The binder covered a largely acidic patch of bacterial cyclic pyranopterin monophosphate synthase, made up of a strand, the loop after it and a neighboring helix.

Target sequence: MQTQMIDVGAKETTRREATASGAIRMKPETAQMTQSATLPKGNALETARVAAILAAKNTPQIIPLCHPLLLSGVDCDFEIDLENGVITATASVRCSGQTGVEMEALTAVSAALLTIYDMTKGVDETLEIENIVLRKKTGGKSGDFVRV

Starting nanobody (VHH): EVQLVESGGGLVQPGGSLRLSCAASGFTFSLSSMYWVRQAPGKGLEWVATILAGFNKTYYVDSVKGRFTISRDNAKKSLYLQMNSLRAEDTAVYYCARGRLIVRSSGALTMRIDYRGQGTLVTVSS

All structures and outcomes were computed rather than measured, so every effect on binding is a prediction. Numbering runs sequentially along each chain, not by an antibody scheme. Each step mutated the baseline, the best binder up to that point.

## Step 1: L101→N

L101 in CDR3 rested against target Q35 and shared a backbone hydrogen bond with target I80. Following L101→N, the complex was predicted to be less stable. No reliable pose emerged, but asparagine probably replaced leucine's nonpolar packing poorly.

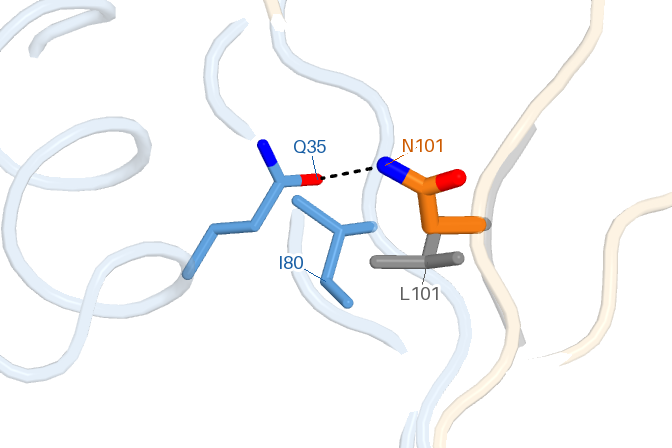
L101→N beside target Q35 and I80, with the old side chain gray, the new one orange and target residues blue. Here and below, any dashes link polar atoms that lie close in one sampled model; the description keeps to bonds found in a majority of the models.

## Step 2: F27→N and R112→K

F27 in CDR1 grazed target E83, while R112 in CDR3 formed a salt bridge with target E79. As I read the prediction, the pair was a loss for binding. The binder's placement was uncertain, and this step alone could not separate the two mutations.

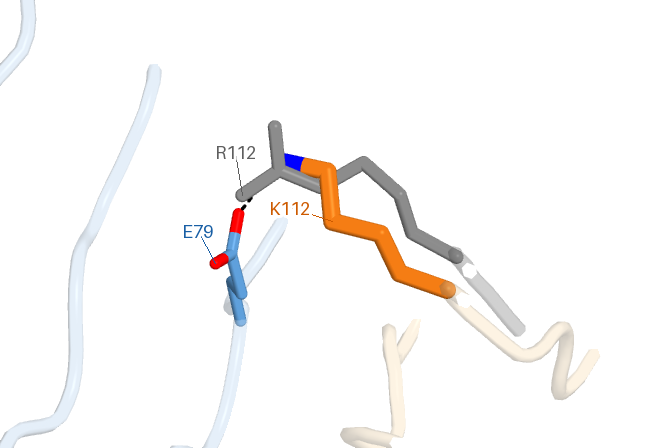
R112→K beside target E79.

## Step 3: T28→N

T28 in CDR1 lay against target E83, hydrogen bonding to it through both backbone and side chain. With T28→N, recognition was expected to continue about unaltered. Asparagine lost only the side-chain bond, which therefore seemed to matter little. The baseline kept threonine.

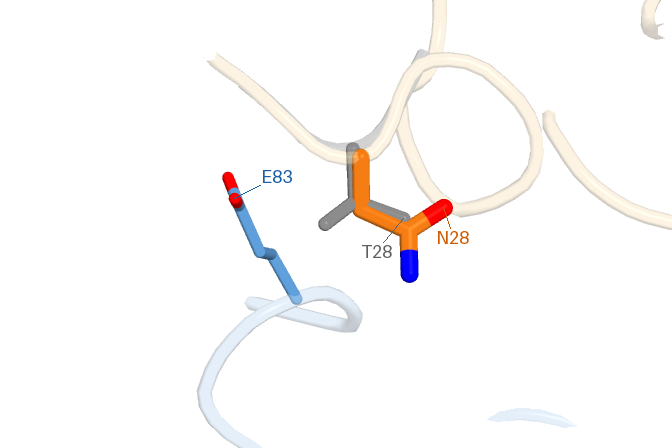
T28→N beside target E83.

## Step 4: R100→V

R100 in CDR3 lay across target E79 and D81, forming salt bridges with both. Introducing R100→V decreased predicted affinity. The new contacts could not be trusted, but a branched side chain with no polar group plausibly suited these carboxylates poorly.

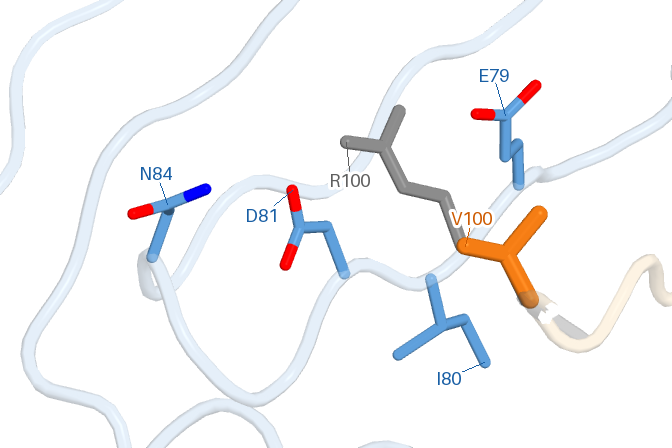
R100→V near target E79, I80 and D81.

## Step 5: F55→W and R104→K

F55 in CDR2 leaned on target S36, and R104 in CDR3 formed a salt bridge with target D77. The modeled verdict: a probable wash. Tryptophan still met S36, and lysine kept the bridge while packing against D77, so both apparently filled the old roles. Neither was retained.

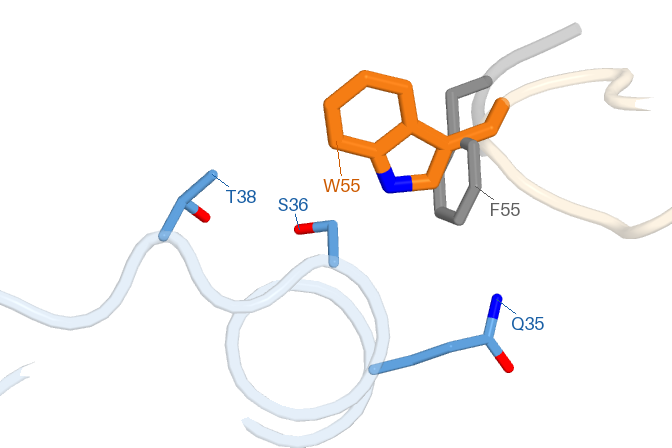
F55→W near target Q35, S36 and T38.

## Step 6: F55→Y

This mutation added a hydroxyl to the binder ring resting on target S36. Following F55→Y, the modeled complex was about equally stable. Tyrosine kept that contact and added packing and a hydrogen bond with target T38, perhaps merely replacing bonds to water. The baseline stayed unchanged.

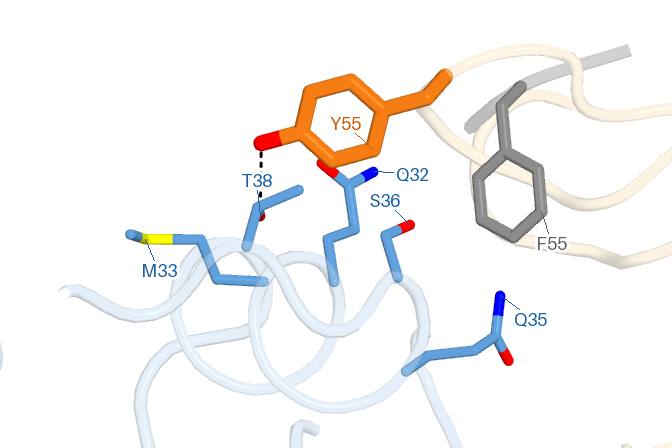
F55→Y near target Q35, S36 and T38.

## Step 7: R104→S

The binder's R104 paired with the charge of target D77. To my eye, R104→S was a large predicted loss for binding. No dependable pose was available, though serine was probably too short to offer D77 either a charged partner or substantial packing. Arginine stayed.

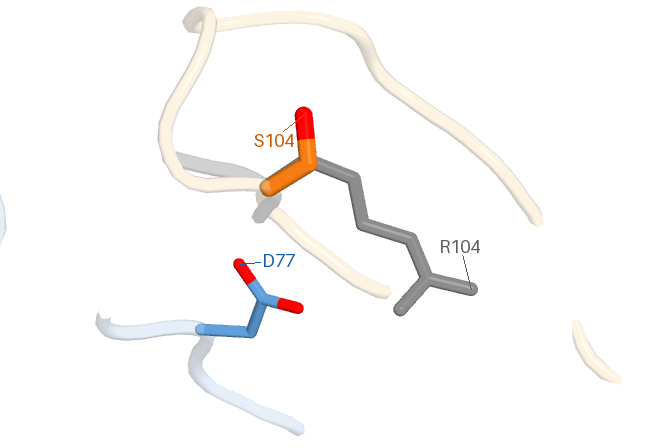
R104→S beside target D77.

## Step 8: G54→F

G54 in CDR2 only brushed target Q32. Were G54→F made, recognition would be expected to deteriorate sharply. The binder could not be placed reliably. The ring may have crowded the target helix or disturbed a turn that relied on glycine's flexibility.

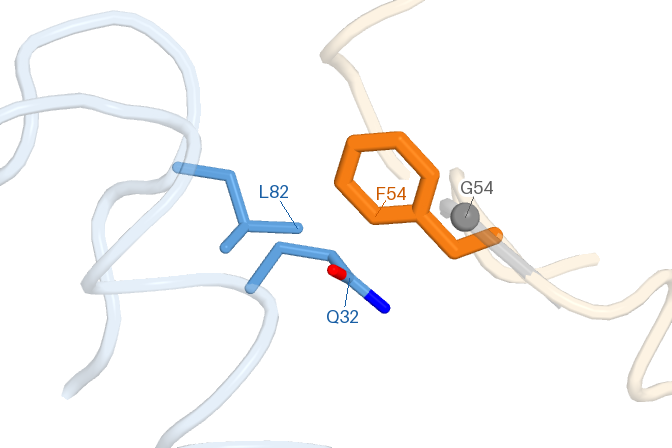
G54→F near target Q32 and L82.

## Step 9: G54→A

Alanine added just a methyl group to the same glycine beside target Q32. Introducing it lowered predicted affinity, though less than phenylalanine had. The pose was again uncertain, but a penalty for so small an addition suggested tight space or a backbone shape favoring glycine.

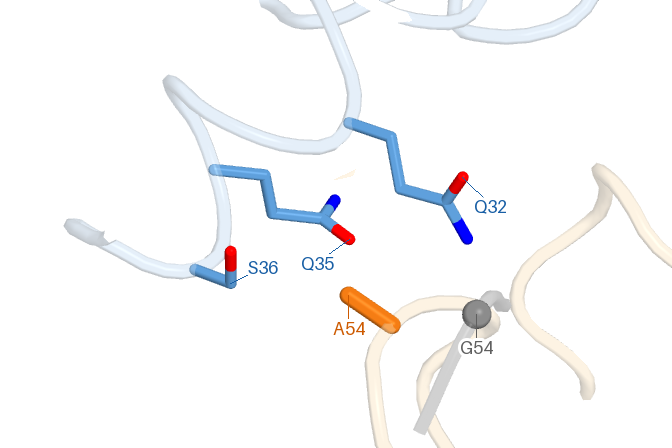
G54→A near target Q32, Q35 and S36.

## Step 10: F55→N

The binder's F55, resting on target S36, gave way to a small amide. The computed verdict: a probable improvement. N55 hardly reached S36, so the contacts did not explain the gain. A polar residue may have suited this rim of the interface better than an aromatic ring. F55→N entered the baseline.

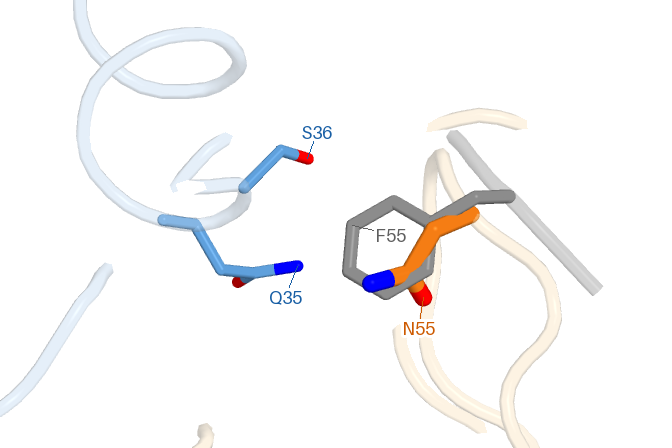
F55→N near target Q35 and S36.

## Step 11: L101→F

The binder's L101 sat against target Q35, its backbone bonded to target I80. Following L101→F, the complex was predicted to be much less stable. No trustworthy pose resulted. Taken with the asparagine result, this suggested a site fitted to leucine's size and shape as well as its nonpolar character.

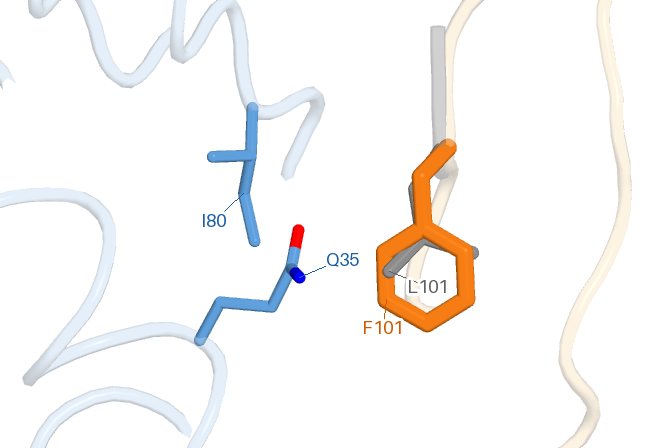
L101→F beside target Q35 and I80.

## Step 12: I102→L

I102 in CDR3 packed against target E79. As I saw it, I102→L was a predicted loss for binding. Leucine still touched E79, leaving the drop unexplained by contacts. Isoleucine's branching near the backbone may have better supported the extended shape of this segment.

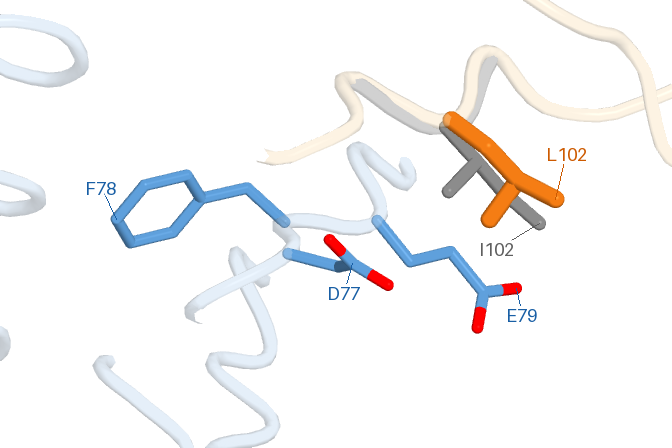
I102→L near target D77, F78 and E79.

## Step 13: R112→K

The binder's R112, salt-bridged to target E79, was now mutated alone. With R112→K, recognition was expected to remain much the same. Lysine preserved the bridge, suggesting that either positive side chain served. This pointed to F27→N as the likelier cause of the loss in step 2, although the baseline had since changed. Arginine was kept.

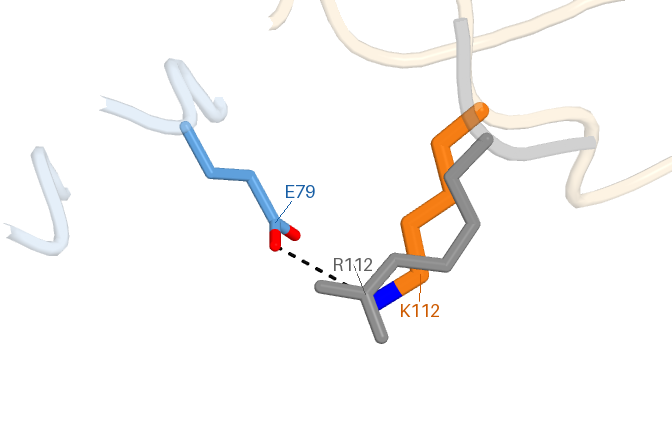
R112→K beside target E79.

## Step 14: S33→N

S33 in CDR1 had no lasting contact with the target. Introducing S33→N greatly increased predicted affinity. Asparagine hydrogen bonded to target Q35, its longer side chain probably spanning a gap that serine could not. The binder's T28 meanwhile lost its packing and backbone bond with target E83, suggesting that CDR1 had shifted. S33→N joined the baseline.

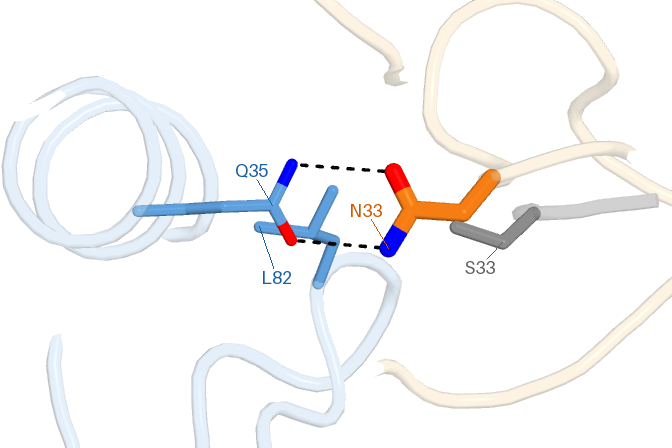
S33→N near target Q35 and L82.

## Step 15: R100→N and R104→F

The binder's R100 lay across target E79, I80 and D81, bridging to both acids, while its R104 paired with target D77. The prediction for the pair: a probable improvement. N100 kept the packing and hydrogen bonded to E79, F104 rested against D77, and the binder's R98 gained packing against target E83.

The salt bridges thus seemed replaceable, provided that position 100 stayed polar and position 104 stayed large, conditions that valine and serine had respectively failed. Neither mutation was tested alone, so neither could take the credit. Both were carried forward.

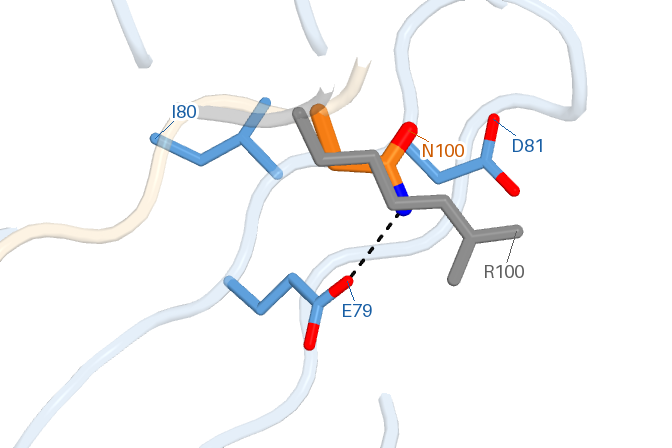
R100→N near target E79, I80 and D81.

## Step 16: G54→F

In this baseline, the binder's G54 lightly touched target Q32 and S36. Following G54→F, the modeled complex was far less stable. The ring packed against Q32, but binder L31 lost its own packing there, as did binder R98 at target E83. The added bulk probably displaced more useful contacts.

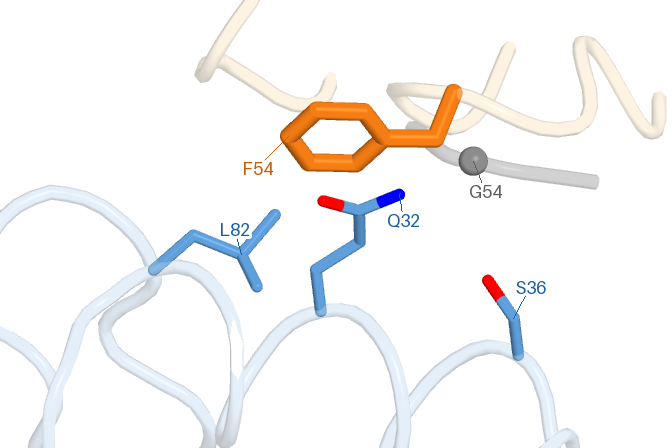
G54→F near target Q32, S36 and L82.

## Step 17: G54→Y

Tyrosine replaced the same glycine near target Q32 and S36. In my reading, G54→Y was a large predicted loss for binding. It packed against Q32 and hydrogen bonded to it, yet the same packing by binder L31 and R98 disappeared. The new bond apparently could not repay the cost of accommodating a ring, and glycine stayed.

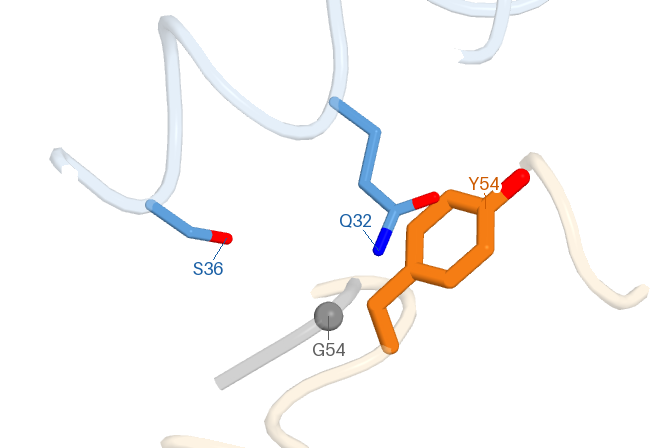
G54→Y near target Q32 and S36.

## What the predictions favored

The best design came from step 15 and carried S33→N, F55→N, R100→N and R104→F. It was predicted to bind far better than the start, with a confidently modeled interface.

Final sequence: EVQLVESGGGLVQPGGSLRLSCAASGFTFSLSNMYWVRQAPGKGLEWVATILAGNNKTYYVDSVKGRFTISRDNAKKSLYLQMNSLRAEDTAVYYCARGNLIVFSSGALTMRIDYRGQGTLVTVSS

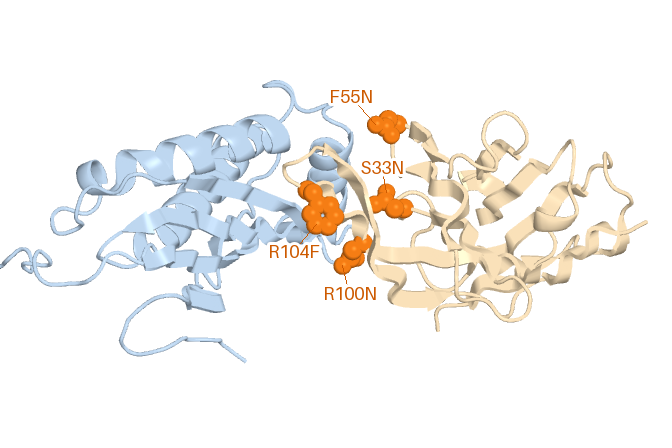
The final complex, with the target pale blue, the binder pale orange and side chains that differ from the start as orange spheres.

The predictions favored a CDR3 lying along the target strand, with binder L101 and V103 pairing backbones with target I80 and F78, and binder S105 hydrogen bonding to target C76 and D77. Leucine was preferred at 101 and isoleucine at 102. Around this core, they favored a polar residue at 100 and a large one at 104, with asparagine and phenylalanine the best pair tried. Salt bridges remained from binder R98 to target E83 and from binder position 112, where arginine or lysine served, to target E79.

Against the target helix, the favored binder had L31 resting on target Q32, an asparagine at 33 bonding to target Q35, glycine at 54 and a small amide at 55. The predictions argued against adding a side chain at 54, putting asparagine or phenylalanine at 101, valine at 100 or serine at 104, and probably against asparagine at 27. Acidic as the surface was, they did not call for a positive charge opposite every carboxylate.